# Reshaping a minibinder interface on a Streptomyces pyridoxamine 5'-phosphate oxidase family protein

The surface covered by the binder consists mostly of loops, with a few strand residues and the edge of a helix. It belongs to a pyridoxamine 5'-phosphate oxidase family protein from Streptomyces, and it presents both hydrophobic side chains and exposed backbone groups. All structures described here are models, and every effect on binding is a computed estimate that has not been tested by experiment.

Target sequence: MDHETARRPDHRPAPDPARSTEQLDRSEALRLLGTVSLGRIVFTHQALPAIRPMSHIVDGEDVLVQLDEGASHASLVAMPGEPGIVLAYEADAIDPDTHLGWSVVVVGYTELVVNRDEAERLAALLDPWRNEAMPRILRIRSELVTGFRLWPEPRPIPAAGEVRPRF

Starting binder, 82 residues: MKRPADLYRERLEEFREYFRQAIENVNLSDEEAVALAGQALSGAAEKAAKAVEEAESEEEAEEILRLLADFGRFLVEVLESR

Structure prediction before any mutation:
Amino acid sequence: MDHETARRPDHRPAPDPARSTEQLDRSEALRLLGTVSLGRIVFTHQALPAIRPMSHIVDGEDVLVQLDEGASHASLVAMPGEPGIVLAYEADAIDPDTHLGWSVVVVGYTELVVNRDEAERLAALLDPWRNEAMPRILRIRSELVTGFRLWPEPRPIPAAGEVRPRF
Amino acid sequence: MKRPADLYRERLEEFREYFRQAIENVNLSDEEAVALAGQALSGAAEKAAKAVEEAESEEEAEEILRLLADFGRFLVEVLESR
């Protein structure tokens, strides 16, 4: 038996239990969201929760996704403003071995991008290999933005403390 | 100061423009176009109810409801023109 194969380190290190969590503010969360291009849209379809992987970009404070064909997209198209359709969009970059990184969730109302030139420009940014006329682009207005980042210990000193809820 | 009916009319014009552009510029399926129209009508009806609560006369409330009815006919007309 070859001893060289027995000496290979082939076990995954245990996660470091001394990791710390930082809540992200809105601007940092949106910045991080813009550094990746894949996430998932979370919505209601026929009264049940549904999750779909999506490519995205961030434009200002909004999330833009291009819809693929299919009847399930009727649950995602909406008029602008209230009452509108509210959904969530999540993206993250978490190392599968260390479990360090970040996660961001945007919750907000959706609308179609109806200006033809804008929709074509956004489609080219979202998927430069596709060349569809009249693309279906959803804009997700970032009403609520939440996120967290995981750090190894020792962690950075927080800038300010938060008052504990009392009840 | 603008009347509730005037504010409602302005909101419906925004809805009309958005809906017309969606139908003209986005490759919506028939199901998606009908769903969008349903949401537009539902939103217009909800805003009409609020505007009627604020109306200063029965005549103004009737005006708001006529604007809603006209909006419903607009949606059908645009869908049929696809």
């Amino acid at each position: 038996m070859d001893h060289e194969t027995a000496r290979r380190p082939d076990h995954r290190p245990a996660p470091d239990p001394a990791r710390s969590t930082e809540q992200l503010d809105r601007s940092e969360a949106l910045r991080l969201l813009g550094t990746v291009s894949l996430g998932r849209i979370v919505f209601t379809h026929q009264a049940l929760p549904a999750i779909r992987p999506m490519s995205h970009i961030v434009d200002g404070e909004d999330v833009l996704v291009q819809l693929d064909e299919g009847a399930s997209h009727a649950s995602l198209v909406a008029m602008p403003g209230e009452p509108g359709i509210v959904l969530a969009y999540e993206a993250d970059a978490i190392d599968p071995d260390t479990h360090l990184g970040w996660s961001v969730v945007v919750v907000g109302y959706t609308e179609l991008v109806v200006n033809r030139d804008e929709a074509e420009r956004l489609a080219a940014l979202l998927d430069p290999w596709r060349n569809e006329a009249m693309p279906r682009i959803l804009r997700i207005r970032s009403e609520l933005v939440t996120g967290f980042r995981l750090w190894p210990e020792p962690r950075p000193i927080p800038a300010a403390g938060e008052v504990r809820p009392r009840f | 100061m603008k009347r509730p009916a005037d504010l409602y009319r302005e909101r419906l014009e925004e809805f009309r423009e958005y809906f017309r552009q969606a139908i003209e510029n986005v490759n919506l399926s028939d199901e998606e176009a009908v769903a969008l129209a349903g949401q537009a009508l539902s939103g217009a009806a909800e805003k009409a109810a609020k505007a009627v609560e604020e109306a200063e006369s029965e005549e103004e409330a009737e005006e708001i409801l006529r604007l809603l009815a006209d909006f419903g006919r607009f949606l059908v007309e645009v869908l049929e023109s696809r």

The binder meets this surface with two helices and the loop between them. Its F15, Y18, F19, L36 and A40 gather around target M79, while its loop lies against target L112, V114, M134 and R136. Each variant is made from, and compared with, the best design so far, called the baseline.

## E46Y

Predicted binding is essentially unchanged by E46Y, in helix 2. The glutamate only grazes target P83, whereas the tyrosine rests against it. Aromatic rings often pair well with proline, but this contact brings no clear benefit here, and the starting design remains the baseline.

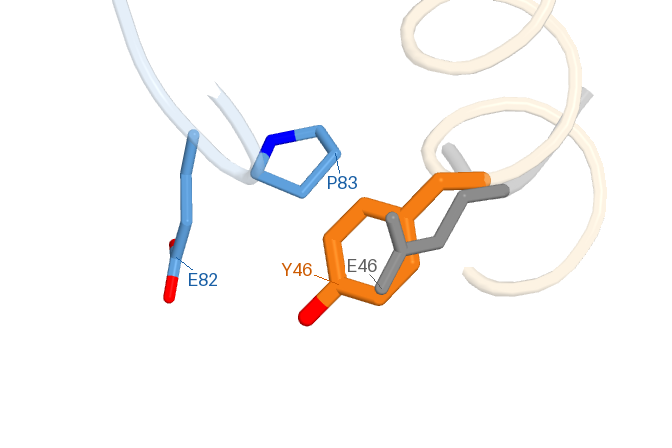
E46Y beside target E82 and P83, with the old side chain in gray, the new one in orange and target residues in blue. Dashes in these pictures mark polar contacts in a single prediction; the text follows the consensus of the predictions, so the two can differ.

## N27Y/L36I

The N27Y/L36I variant comes out far behind in the prediction. In the baseline, loop residue N27 lies against target M134 and shares a backbone hydrogen bond with it, while L36 in helix 2 covers target V77, A78 and M79. The variant cannot be placed reliably on the target, so its contacts offer no explanation and neither swap can be singled out.

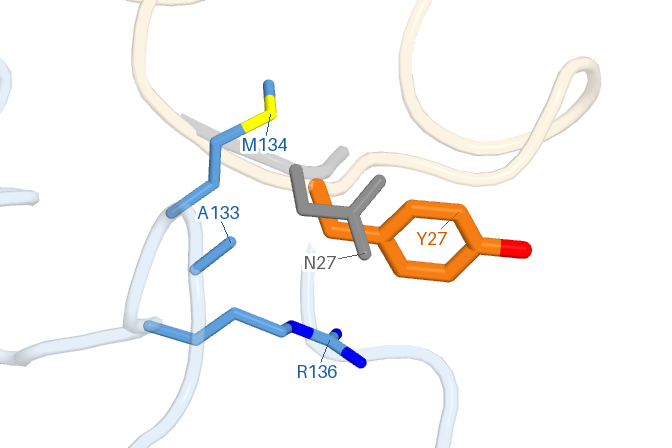
N27Y with target A133, M134 and R136.

## E31I

E31I, near the start of helix 2, is expected to hurt binding. The glutamate sits against target A74, which the isoleucine hardly reaches. Elsewhere, target E82 gains a contact with binder F15 and a salt bridge with K47, but also comes near the like charge of binder E46. A β-branched hydrophobic side chain may be a poor fit for this end of the helix.

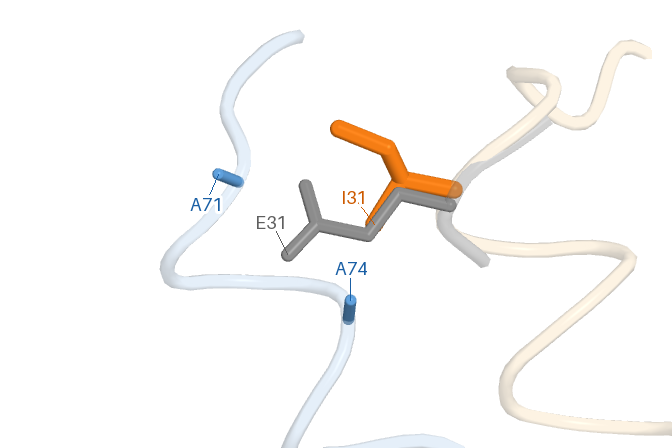
E31I with target A71 and A74.

## E31D/A35G

Predicted binding is reduced by E31D/A35G, which shortens two side chains in helix 2. D31 keeps little of the contact with target A74, and G35 loses the alanine's faint contacts with target A74 and V77. Binder E32 also loses its packing against target H73, as do L36 and Q39 against target A78. Shorter reach and the flexibility of glycine could together loosen this stretch.

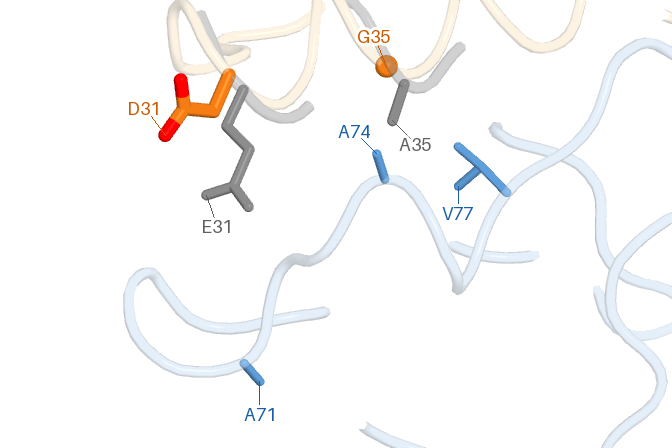
E31D/A35G with target A71, A74 and V77.

## Q21E/E46L

With Q21E/E46L, the prediction stays about level, and the baseline is retained. Position 21 in helix 1 contacts target V114 as either an amide or an acid, while L46 finds no lasting partner. Binder S42 picks up target P83, and Q39 loses its hydrogen bond to the backbone of target V77, changes that may offset each other.

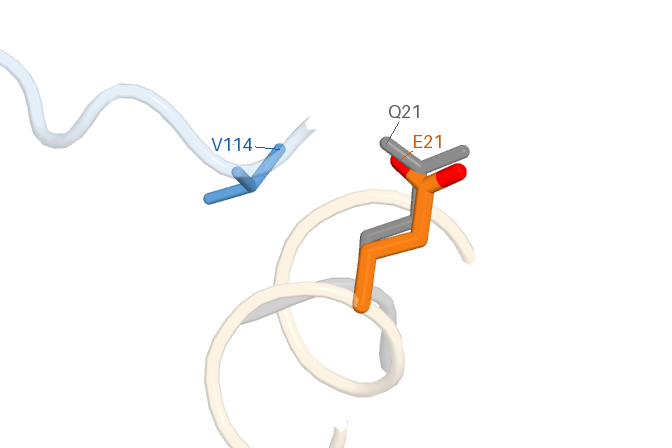
Q21E with target V114.

## E32D

E32D comes out ahead in the prediction and becomes the baseline. In helix 2, the glutamate lies against target H73 and A74 and forms a salt bridge with target R136. The aspartate gives up that bridge, stays against H73 and hydrogen-bonds to the backbone of both H73 and A74. Its shorter side chain appears to hold the carboxylate at a suitable distance from the loop's amide groups.

Binder N27 also gains a backbone hydrogen bond to target R136. The predicted gain comes despite the loss of E31's contact with target A74 and Q39's bond to target V77.

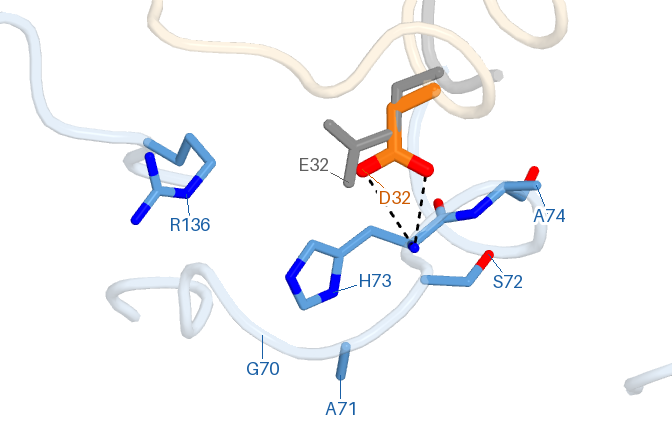
E32D with target G70, A71, S72, H73, A74 and R136.

## Q39N/E46Y

Predicted binding is improved by Q39N/E46Y, and both helix 2 swaps are carried forward. N39 keeps the glutamine's contact with target A78 and adds a hydrogen bond to the backbone of target M79. Where E46 only skims target P83, Y46 lies against target E82 and P83 and hydrogen-bonds to E82. The neutral result for E46Y alone might suggest that N39 matters more, but that comparison lacks D32, so the credit stays with the pair.

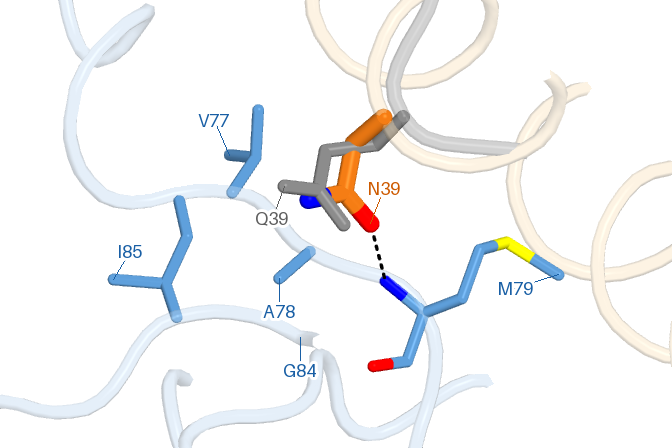
Q39N with target V77, A78, M79, G84 and I85.

## Q21Y

Q21Y is expected to hurt binding severely. Both glutamine and tyrosine contact target V114 from helix 1, so the contacts do not explain the loss. One possibility is that the site accommodates a slender, flexible side chain more readily than a rigid ring.

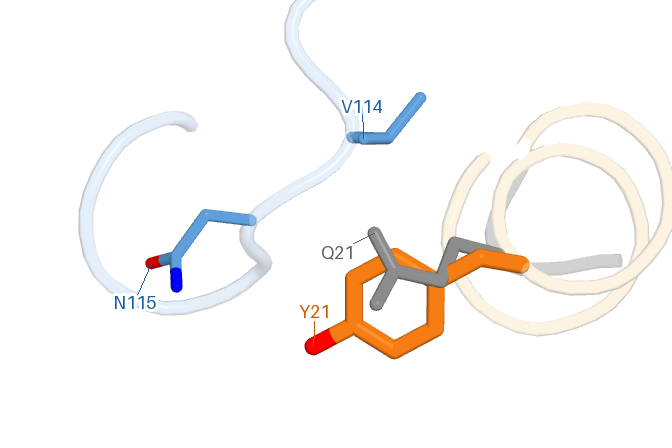
Q21Y with target V114 and N115.

## F15W/K50E

The prediction puts F15W/K50E ahead, making it the new baseline. In helix 1, W15 contacts target M79 as the phenylalanine does, but has a broader ring to offer the methionine. In helix 2, K50 has no stable partner, and E50 lies near the like charge of target E82, normally an unfavorable arrangement.

The neighboring contacts also rearrange. Binder R11 gains a hydrogen bond to the backbone of target E82, K47 trades its own bond to that backbone for contact with target P83, and Y46 lets go of E82. The tryptophan is a plausible source of the gain, although its effect is not isolated.

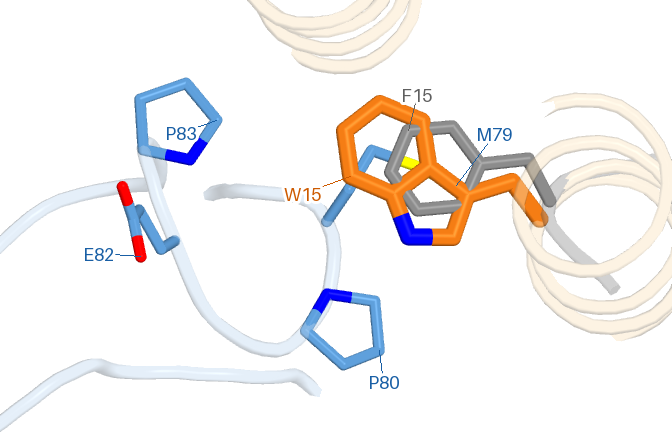
F15W with target M79, P80, E82 and P83.

## F19G/Y46F

Predicted binding is greatly reduced by F19G/Y46F. F46 preserves the tyrosine's contact with target P83, but G19 scarcely reaches target M79, and binder N39 shifts from target A78 and M79 to the backbone of V77. The glycine is the likelier cause, since it removes a ring from the methionine's surroundings and may destabilize helix 1, but the two swaps are not separated.

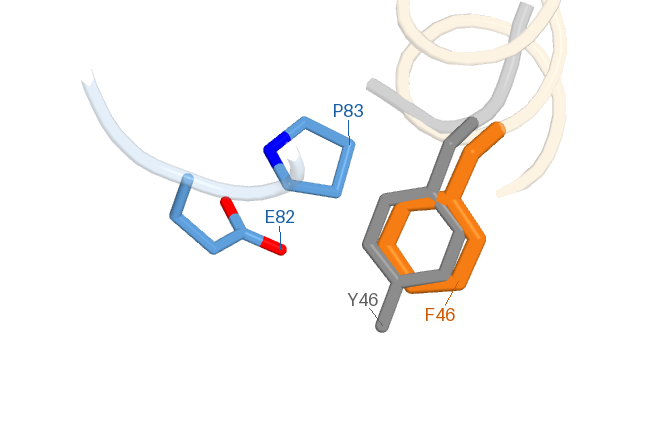
Y46F with target E82 and P83.

## N39Q/G43A

N39Q/G43A makes no appreciable difference to predicted binding and is not adopted. Q39 retains the asparagine's contact with target A78 and its bond to the M79 backbone, and adds a bond to the backbone of target P83. One helical turn away, A43 settles against P83, which the glycine only brushes. Extra contacts therefore need not improve a prediction, and either amide seems workable at position 39 in a suitable context.

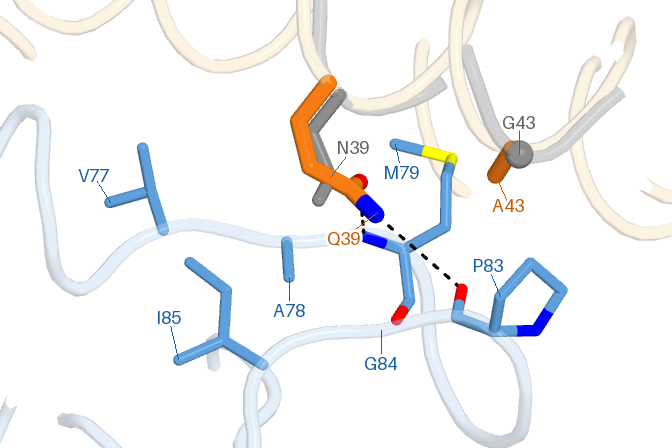
N39Q/G43A with target V77, A78, M79, P83, G84 and I85.

## E24R/N27Y

The E24R/N27Y variant falls behind in the prediction. Y27 preserves the asparagine's contacts with target M134 and R136, consistent with hydrogen bonds made by the main chain. Near the end of helix 1, R24 loses the glutamate's backbone hydrogen bond to target R116 and makes only glancing contact with R116 and M134. Repulsion between the two arginines is a reasonable explanation, though the tyrosine may carry a cost too.

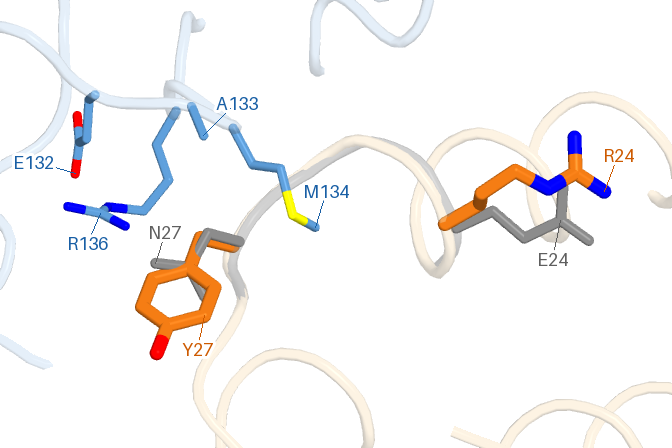
E24R/N27Y with target E132, A133, M134 and R136.

## W15V/V26Q

A large loss of binding is predicted for W15V/V26Q. In the baseline, W15 rests on target M79, and loop residue V26 on target V114 and R136. The model finds no dependable placement for the variant, so its contacts are unknown. Shrinking one hydrophobic side chain and making the other polar could weaken two parts of the interface at once.

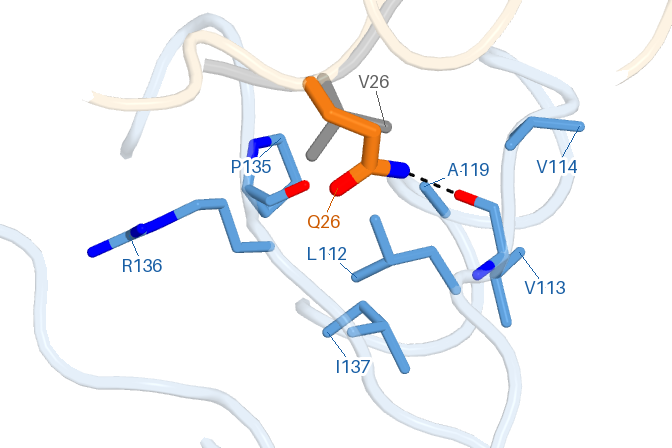
V26Q with target L112, V114, P135, R136 and their neighbors.

## Y18F/A35L

Y18F/A35L trails the baseline by a wide margin in the prediction. From helix 1, Y18 spans target M79, P80, L112 and V114 and hydrogen-bonds to the L112 backbone. Lacking the hydroxyl, F18 loses both the bond and the packing with L112. In helix 2, A35 now sits against target A74, whereas the larger L35 holds no consistent contact.

Binder D32 gains a bond to target S72, but R11 and N27 lose their bonds to target E82 and R136, respectively, and F19 comes away from target M79. The missing hydroxyl, the added bulk or both may be responsible.

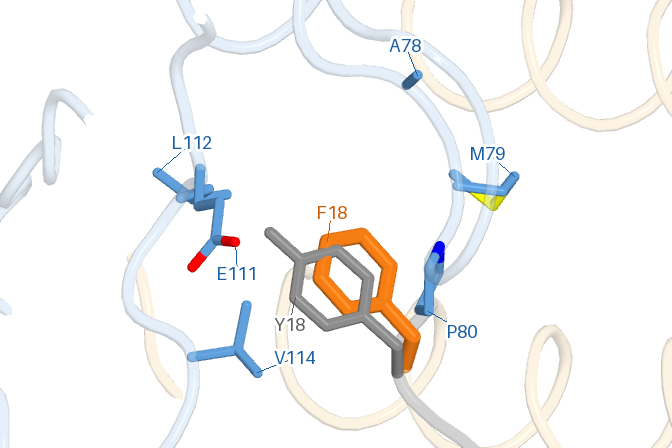
Y18F with target A78, M79, P80, E111, L112 and V114.

## R11M/F19S

The helix 1 swaps R11M/F19S are expected to hurt binding greatly. Methionine cannot replace the arginine's hydrogen bond to the backbone of target E82, and the small, polar serine keeps almost none of the phenylalanine's contact with target M79. Farther away, binder L28 loses its contact with target L112, and E31 and D32 lose bonds to target S72 and H73. As with F19G/Y46F, the result suggests a need for bulk at position 19, though again a second swap is involved.

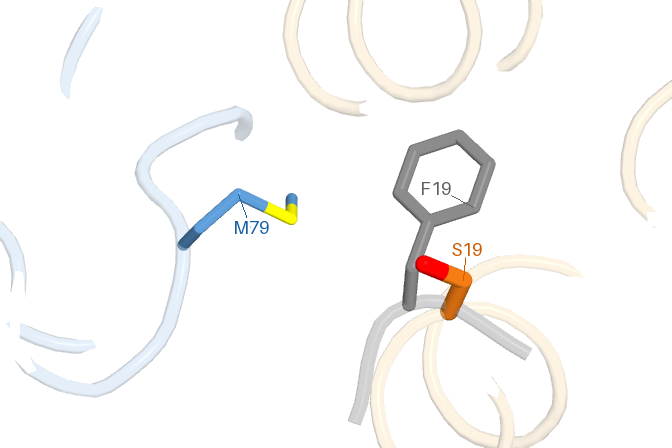
F19S with target M79.

## N27I/E31K

With N27I/E31K, predicted binding is sharply reduced. I27 stays against target M134 and keeps the bond to target R136, but loses the backbone pairing with M134. K31 contacts target S72 without the hydrogen bond that E31 makes in the baseline. A β-branched residue may distort the binder's loop, and the charge reversal may suit the target's loop poorly.

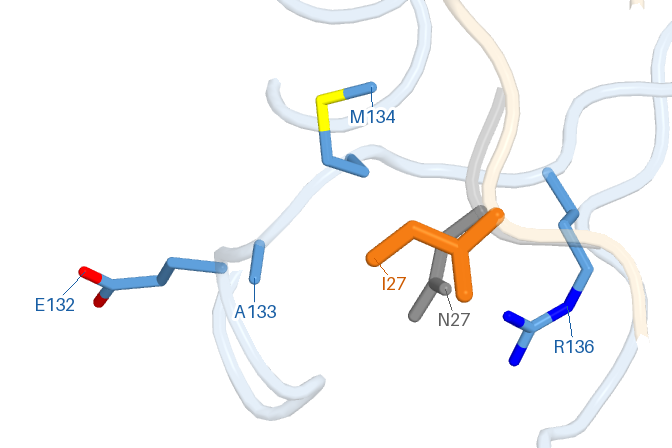
N27I with target E132, A133, M134 and R136.

## F15W/E32D/Q39N/E46Y/K50E

The best design overall carries F15W/E32D/Q39N/E46Y/K50E. It comes out far ahead of the starting binder in the prediction, and its interface is modeled with confidence.

Final sequence: MKRPADLYRERLEEWREYFRQAIENVNLSDEDAVALAGNALSGAAYKAAEAVEEAESEEEAEEILRLLADFGRFLVEVLESR

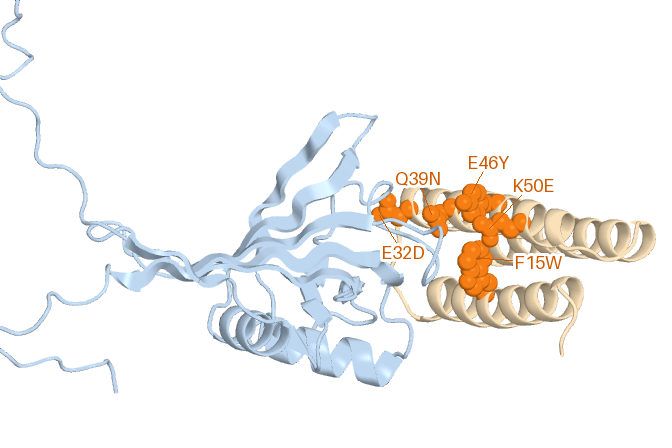
The final complex, with the target in pale blue, the binder in pale orange and side chains that differ from the start as orange spheres.

## What the target asks of a binder

The predictions favor a hydrophobic enclosure for target M79, built from aromatic residues at binder positions 15, 18 and 19 together with L36 and A40. Tyrosine at 18 links this cluster to the backbone of target L112, and binder V26 and L28 extend the nonpolar contact over target V114 and L112.

Around that center, they favor hydrogen bonds to exposed backbone. Aspartate at binder position 32, facing target H73 and A74, has the clearest support because it helps as a single swap. The favored design also has an amide at 39 for target M79, arginine at 11 for target E82, and backbone pairing between N27 and target M134. Glutamate at 31 is preferred to isoleucine, while position 46 appears tolerant.

The predictions argue against tyrosine at binder position 21. Less certainly, because the evidence comes from paired swaps, they also discourage small residues at 15 or 19, loss of the hydroxyl at 18, a positive charge at 24 or 31, a polar residue at 26, bulky hydrophobic residues at 27, and glycine or leucine in place of A35.